Target, a peptidase from Pseudomonadaceae: MPDNPALGYVPGQSLIRNRPRLSAPIVPWVAQGERYPFPWRGGPFRLTQGPGGSYSHQDVRSRYAMDIAMPEGTPIIAARAGRVLDLENSQSGAWPSPSGNFVRVLHSDASTGVYLHLSRGSVRVQVGQQVKLGSVLGLSGNTGHSNGPHLHFVVQRNSGLGWVSIPFQFNQPLQGLPNFALGR

Starting minibinder: SFFEDEENREDKRRRLSRLSEEQISALIAELQRLKDGVKPGSILYEAYREMLEFVREYRRRRFR

Predicted complex (target, then binder):
Amino acid sequence: MPDNPALGYVPGQSLIRNRPRLSAPIVPWVAQGERYPFPWRGGPFRLTQGPGGSYSHQDVRSRYAMDIAMPEGTPIIAARAGRVLDLENSQSGAWPSPSGNFVRVLHSDASTGVYLHLSRGSVRVQVGQQVKLGSVLGLSGNTGHSNGPHLHFVVQRNSGLGWVSIPFQFNQPLQGLPNFALGR
Amino acid sequence: SFFEDEENREDKRRRLSRLSEEQISALIAELQRLKDGVKPGSILYEAYREMLEFVREYRRRRFR
């Protein structure tokens, strides 16, 4: 199984020369468990897979990701201000990337928010662009490895070896299935 | 400058205010390590450089 390039790849990082040594994890100035507003307009929508979900949220890159069912074309907005670090906008189906179209926003604390499975051509931002809380990033879709229209949202930090997921919560209850509290 | 947004500056100060001097120094060391691991001139390299400058100045002012 190939890795999900969008979730693991750090633009500009030299993986060959970056040989980790065991060290204490940094204490990022954004504590794990940060609370985020919903990164969409509209709703209410349902959480279909939460942190640690057995279907696809077992990998270190996606362990704390959340999948939220929503119609294609739902506006996806930045959950925090930052700068667009990476994106894909041209994929029309499941291949070549399992992530489909996506946007990665680098936050001021070095964490990133990643917004996956976006509709082809719907991304409204460019690499290097500054975005604010609520800036429209694109529209939800069903591109990549996706079994129905949804948003896959994950917060990650750079481990020095690649992006790894970190815990977060939404700042209000997410309606629908209560499975986000139980990993399977 | 990649993070000159006034909202981001105030948010960064608020988040740093929760950390001890030891924790801020560890953050500086980690940001330095991450910066040195990415290609100079890349967006991420410049972002780490800007973050380092901000956090170092914050430490200097807070813990004189």

The binder's three helices start against a target surface that includes helical W29, strand residues L85, L106 and W163, and loop residue S108. All structures and binding outcomes here are computed, not measured. Mutations are always in the binder, and the residues they touch are the target's.

## Candidate 1

Loop residue F2 rests on R83, and D11 in helix 1 grazes S108. Would F2→V with D11→W be worth keeping?

Result: No, predicted binding falls sharply. The binder docks differently, with W11 against V60, L161, G162 and V164, and V2 without a steady partner. Shrinking one hydrophobic side chain while adding another may favor the other patch.

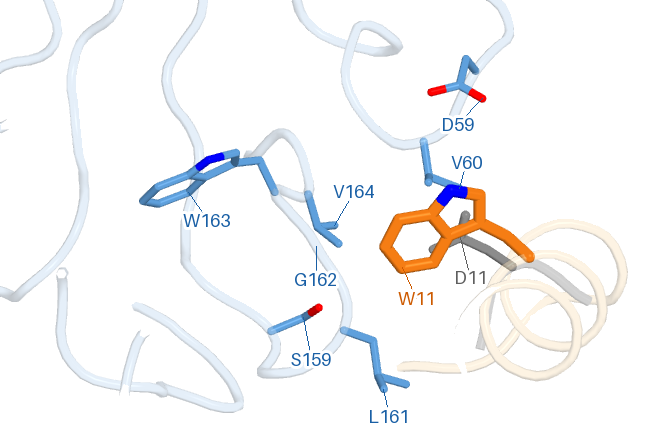
D11→W near target V60, L161 and V164, with the old side chain gray, the new one orange and target residues blue. These views use one predicted model apiece and draw its polar contacts as dashes; only those that persist from model to model count as bonds in the text.

## Candidate 2

Q23 in helix 2 brushes V27, and A47 in helix 3 brushes L106. Does Q23→R with A47→L weaken or strengthen the grip?

Result: The predicted grip is far weaker, and no reliable pose emerges. Leucine may crowd L106, or the added charge may be unwelcome.

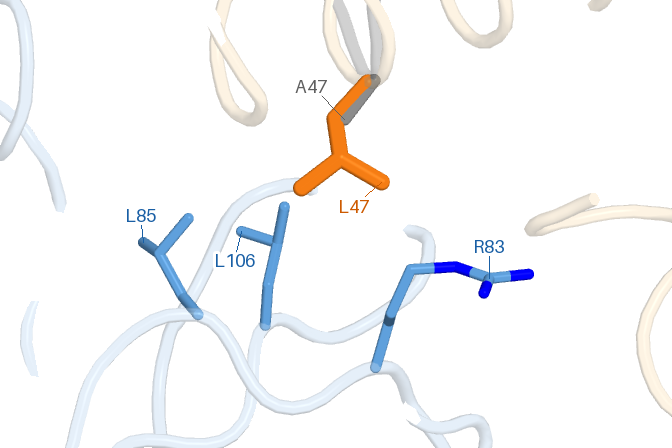
A47→L with target R83, L85 and L106.

## Candidate 3

R15 in helix 1 lies against W29 and forms a salt bridge with E34, close to the similarly charged R80. Q23 still brushes V27. How does R15→A with Q23→R compare with the running best?

Result: It is predicted to underperform by a wide margin, and its placement is uncertain. Alanine gives up packing and charge pairing, but Q23→R, shared with the previous candidate, could also be responsible.

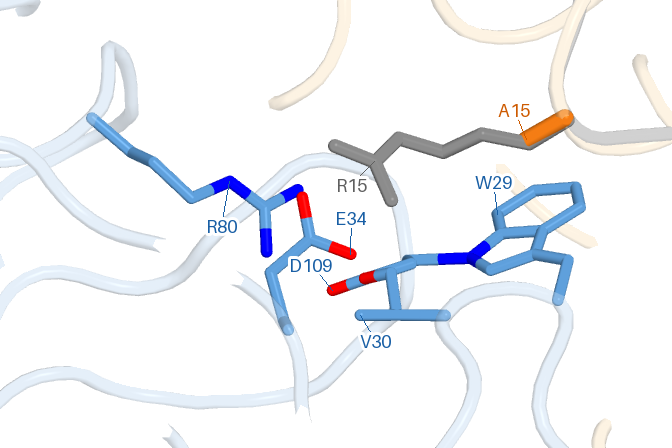
R15→A with target W29, E34 and R80.

## Candidate 4

K12 in helix 1 contacts W29 and S108, while M51 in helix 3 contacts W29, L106, S108 and A110. For K12→L with M51→I, is the call keep, cut or indifferent?

Result: Keep; predicted binding improves, and both mutations enter the running best. L12 settles against S108 and D109, and I51 against A110. Elsewhere, binder E7 reaches A81, while binder D5 and D11 form salt bridges with K132 and R80. Less flexible hydrophobic side chains may seat the helices better, though neither mutation can be credited alone.

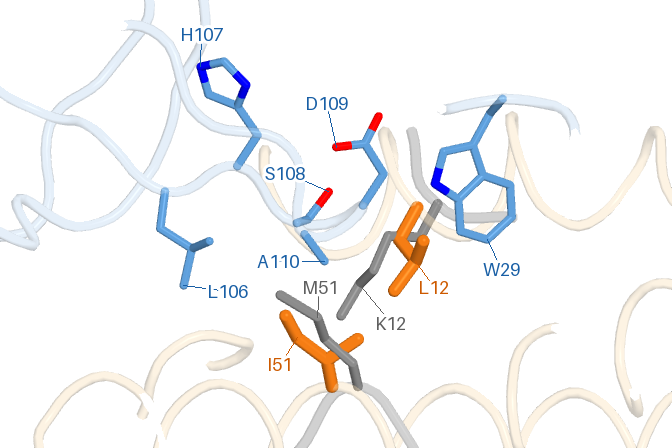
K12→L and M51→I with target S108, D109 and A110.

## Candidate 5

L12 sits against S108 and D109, while loop residue L19 now has no steady partner. Does L12→D with L19→E hurt or help?

Result: It is predicted to hurt badly, leaving no dependable pose. Aspartate would replace hydrophobic packing with a negative charge beside target D109, a likely source of repulsion.

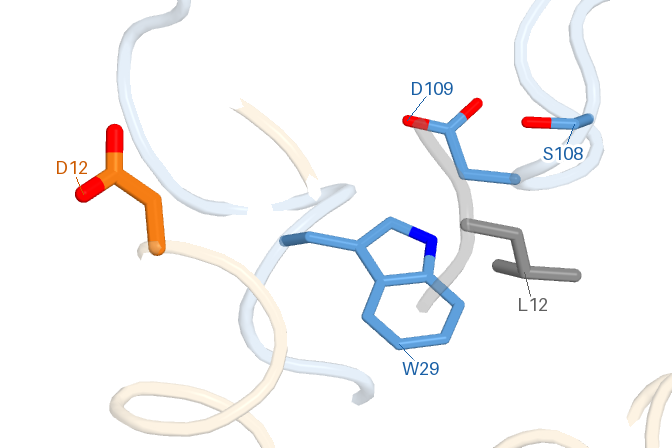
L12→D with target W29, S108 and D109.

## Candidate 6

E7 in helix 1 rests on A81, and L19 remains unengaged. Would E7→K with L19→A be worth adopting?

Result: No, computed binding declines steeply. The binder shifts, K7 only grazes R63, and A19 finds no partner. Binder F3 leaves S108, and salt bridges from binder D5 to K132 and binder R15 to D109 disappear. Lysine plausibly suits the neighborhood of target R80 and K132 poorly.

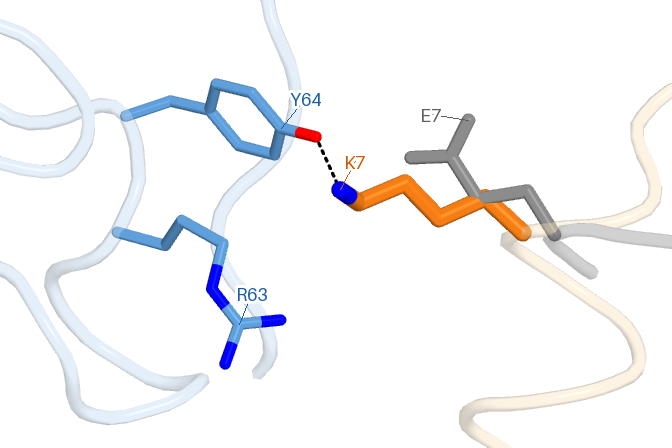
E7→K with target R63 and Y64.

## Candidate 7

Loop residue D5 forms a salt bridge with K132, and L27 in helix 2 leans on W29. Does D5→S with L27→F loosen or tighten the grip?

Result: The predicted grip tightens, and both mutations carry forward. S5 has no steady contact, but F27 spans W29 and D109. Binder E7 gains a hydrogen bond to the L133 backbone, while binder R33 approaches the like charge of target R21. The broader aromatic surface may outweigh the lost salt bridge.

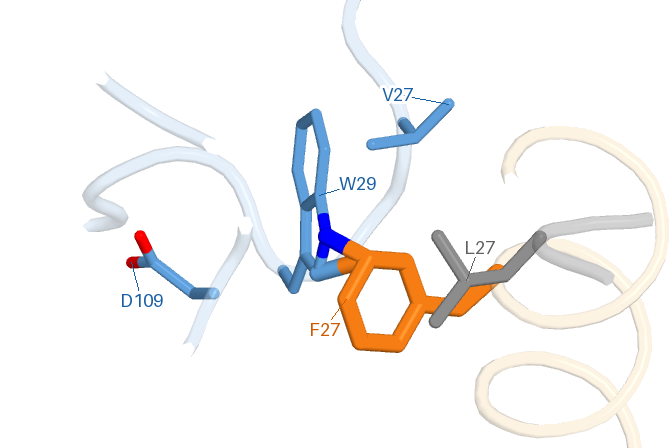
L27→F with target V27, W29 and D109.

## Candidate 8

L34 in helix 2 rests on N158, and loop residue K39 lies against G12, sharing a backbone hydrogen bond. How does L34→T with K39→Q measure up to the running best?

Result: Its predicted binding is weaker. T34 stays against N158 and hydrogen-bonds to its backbone, and binder E30 pairs with R157. However, Q39 disengages, binder F3 leaves S108, and binder E7 loses its bond to L133. The new polar contacts apparently do not repay those losses.

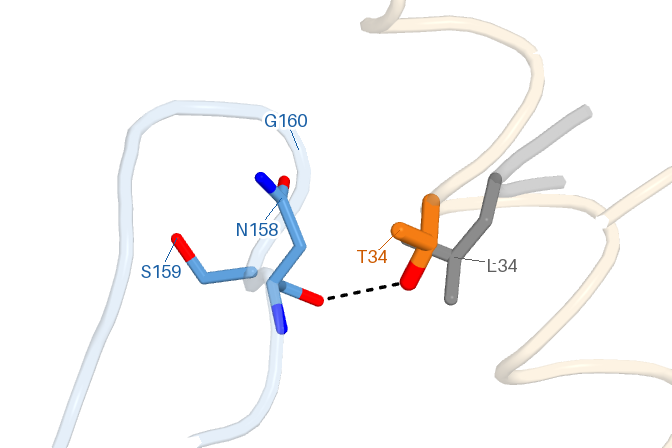
L34→T with target N158, S159 and G160.

## Candidate 9

R15 pairs with E34 and touches D109 near R80, Q23 grazes P28, L34 rests on N158, and K39 holds G12. Is the set R15→T, Q23→F, L34→K and K39→E one to keep or cut?

Result: Cut; predicted binding is much worse. In a different pose, F23 lies against W29 and D109, T15 brushes L85, L106 and W163, and E39 is unengaged. K34 sits near the positive R157, which may contribute, but the rearrangement obscures individual effects.

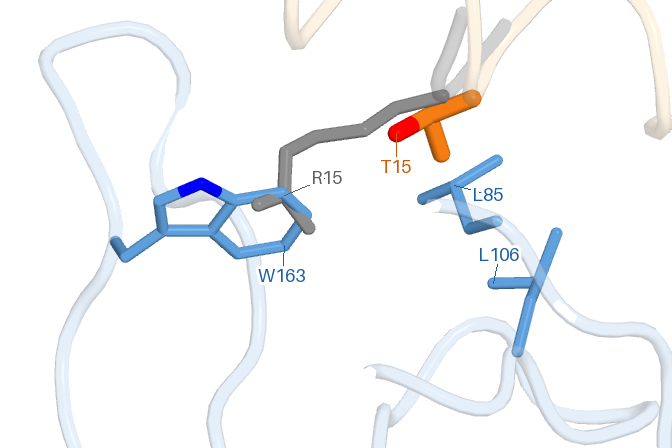
R15→T with target L85, L106 and W163.

## Candidate 10

F2 nestles against G82, R83, H107 and S108. D11 pairs with R80 and hydrogen-bonds to S108, A26 in helix 2 touches P28, and E50 in helix 3 pairs with R83. Do F2→S, D11→H, A26→F and E50→Q together hurt or help?

Result: They hurt predicted binding severely, and the pose becomes uncertain. Losing an aromatic anchor and the acidic partners of target arginines could explain this, as could crowding at P28.

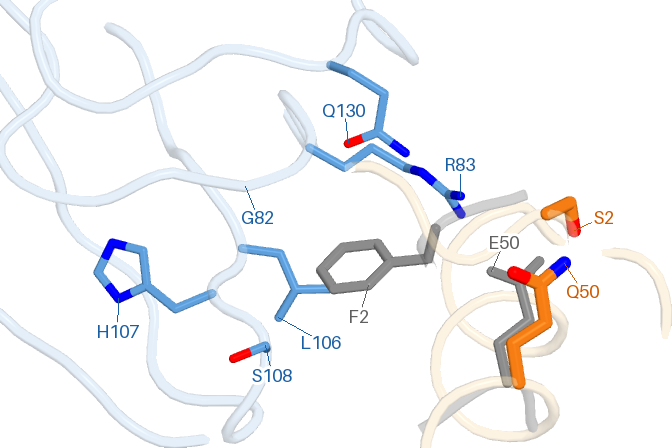
F2→S and E50→Q with target G82, R83, H107 and S108.

## Candidate 11

F27 covers W29 and D109, and L44 in helix 3 fits against L85, L106 and W163. Would F27→A with L44→R be worth keeping?

Result: No, predicted binding drops greatly, with no trustworthy placement. Alanine removes the ring, and arginine brings charge into a hydrophobic patch; either could be costly.

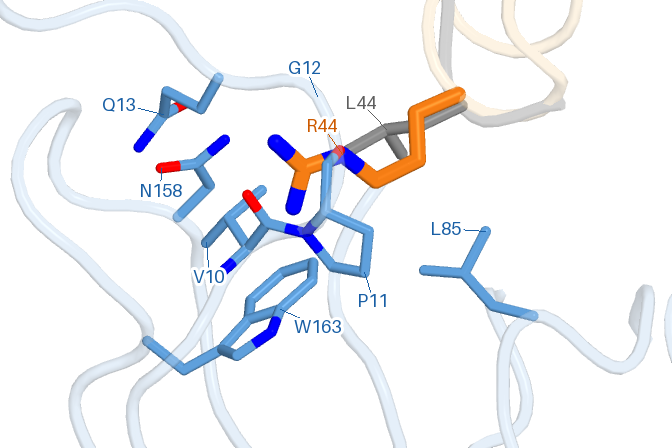
L44→R with target L85, N158 and W163.

## Candidate 12

S1, in the binder's opening loop, grazes R83 and Q130, while F27 covers W29 and D109. Does S1→R with F27→L weaken or strengthen the grip?

Result: The modelled grip weakens. R1 makes a backbone hydrogen bond to Q130, and L27 touches V27 and W29 but misses D109. Together with candidate 7, this suggests that phenylalanine fills the site better, although neither comparison isolates it.

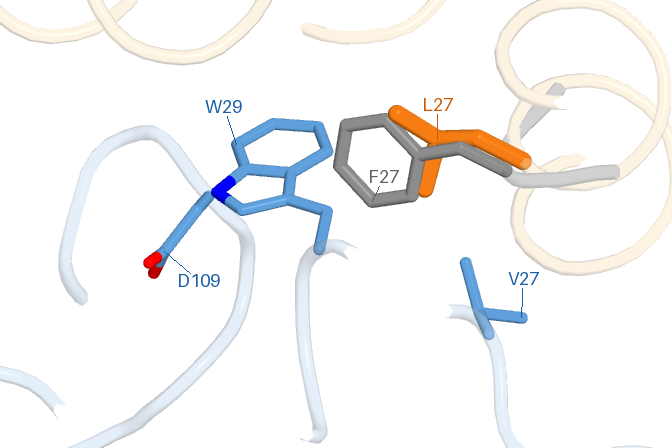
F27→L with target V27, W29 and D109.

## Candidate 13

Loop residue V38 touches Q13, and E50 forms a salt bridge with R83. How does V38→R with E50→R fare against the running best?

Result: It is expected to fall far short, and no convincing pose appears. Reversing the charge at position 50 would turn attraction to R83 into repulsion, and R38 may be too bulky.

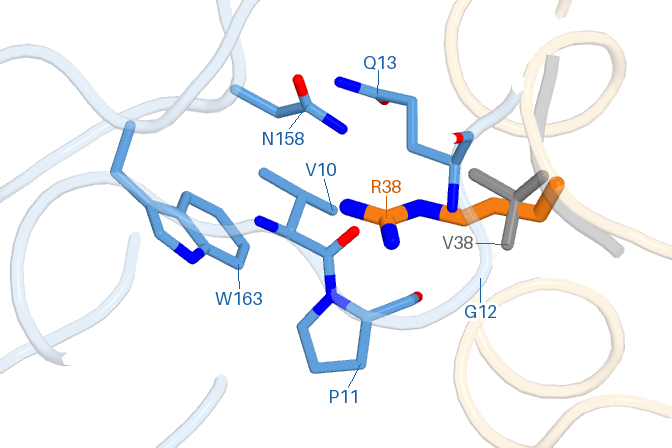
V38→R with target G12, Q13 and W163.

## Candidate 14

L31 in helix 2 brushes A110, and I43 in helix 3 rests on L85. Should L31→A with I43→M be kept or cut?

Result: Cut; predicted binding worsens. M43 reaches L85, V127 and G128, but A31 has no steady partner. Binder F2, F3 and V38 lose touch with G82, S108 and Q13, respectively. Trimming L31 may loosen the helical bundle, though the contacts do not establish this.

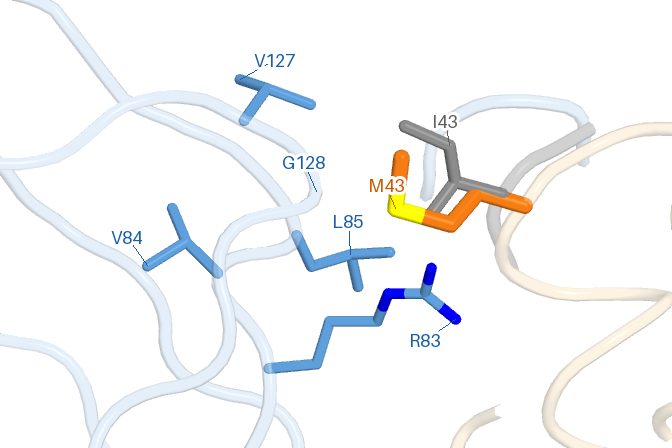
I43→M with target L85, V127 and G128.

## Candidate 15

Loop residue F3 touches S108, and R15 pairs with E34 and contacts D109 near R80. E30 in helix 2 grazes R157 and N158, while V38 touches Q13. Do F3→M, R15→P, E30→Y and V38→A together hurt or help?

Result: They help predicted binding, and all are kept. The pose shifts: M3 retains S108, P15 fits against P28, W29 and Q32, and A38 brushes L15. Y30 lies on L22 and P25 and hydrogen-bonds to the N158 backbone. Binder N8 gains a backbone hydrogen bond to S108, while binder D11 trades its S108 bond for packing and a backbone bond with W29, which binder L19 leaves. The new ring packing may drive the gain, and the R15 salt bridge appears dispensable here.

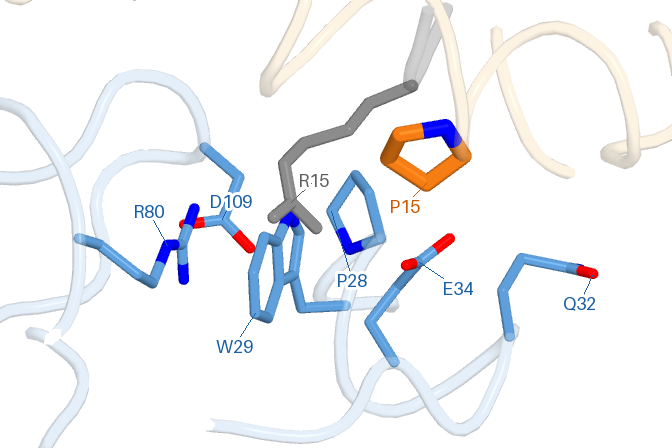
R15→P with target P28, W29, Q32 and E34.

## What the predictions favor

Candidate 15 is the best overall, with a confidently modelled interface and far better predicted binding than the start. It carries F3→M, D5→S, K12→L, R15→P, L27→F, E30→Y, V38→A and M51→I.

Final sequence: SFMESEENREDLRRPLSRLSEEQISAFIAYLQRLKDGAKPGSILYEAYREILEFVREYRRRRFR

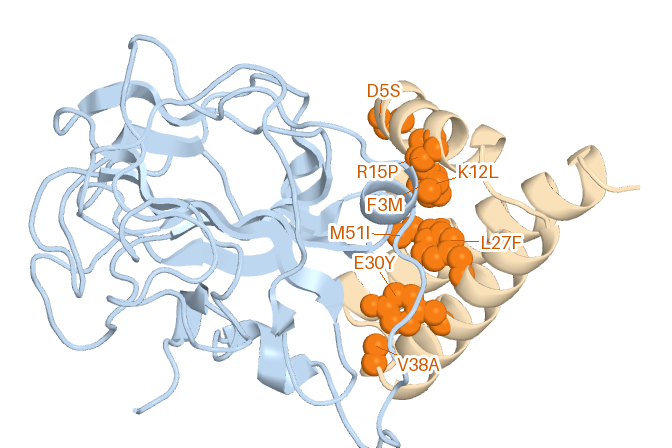
The final complex, with the target pale blue, the binder pale orange and side chains that differ from the start as orange spheres.

The predictions favor hydrophobic packing, though every preference is inferred from combined mutations. Aromatic side chains suit binder position 2 against G82, R83 and H107, position 27 against P28 and D109, and position 30 against L22 and P25. Aliphatic ones suit positions 12 and 51 near S108, position 34 at N158, and position 44 against L85, L106 and W163. Proline fits position 15 beside W29.

Among polar contacts, the models favor acidic binder residues at position 7, bonding to the L133 backbone, and position 11, pairing with R80. Binder R14 meets E34, and binder Y48 hydrogen-bonds to N158.

The predictions argue against shrinking the binder's F2 or F27, putting charge in its hydrophobic positions 12 and 44, and placing positive side chains beside target arginines, as at positions 34 and 50.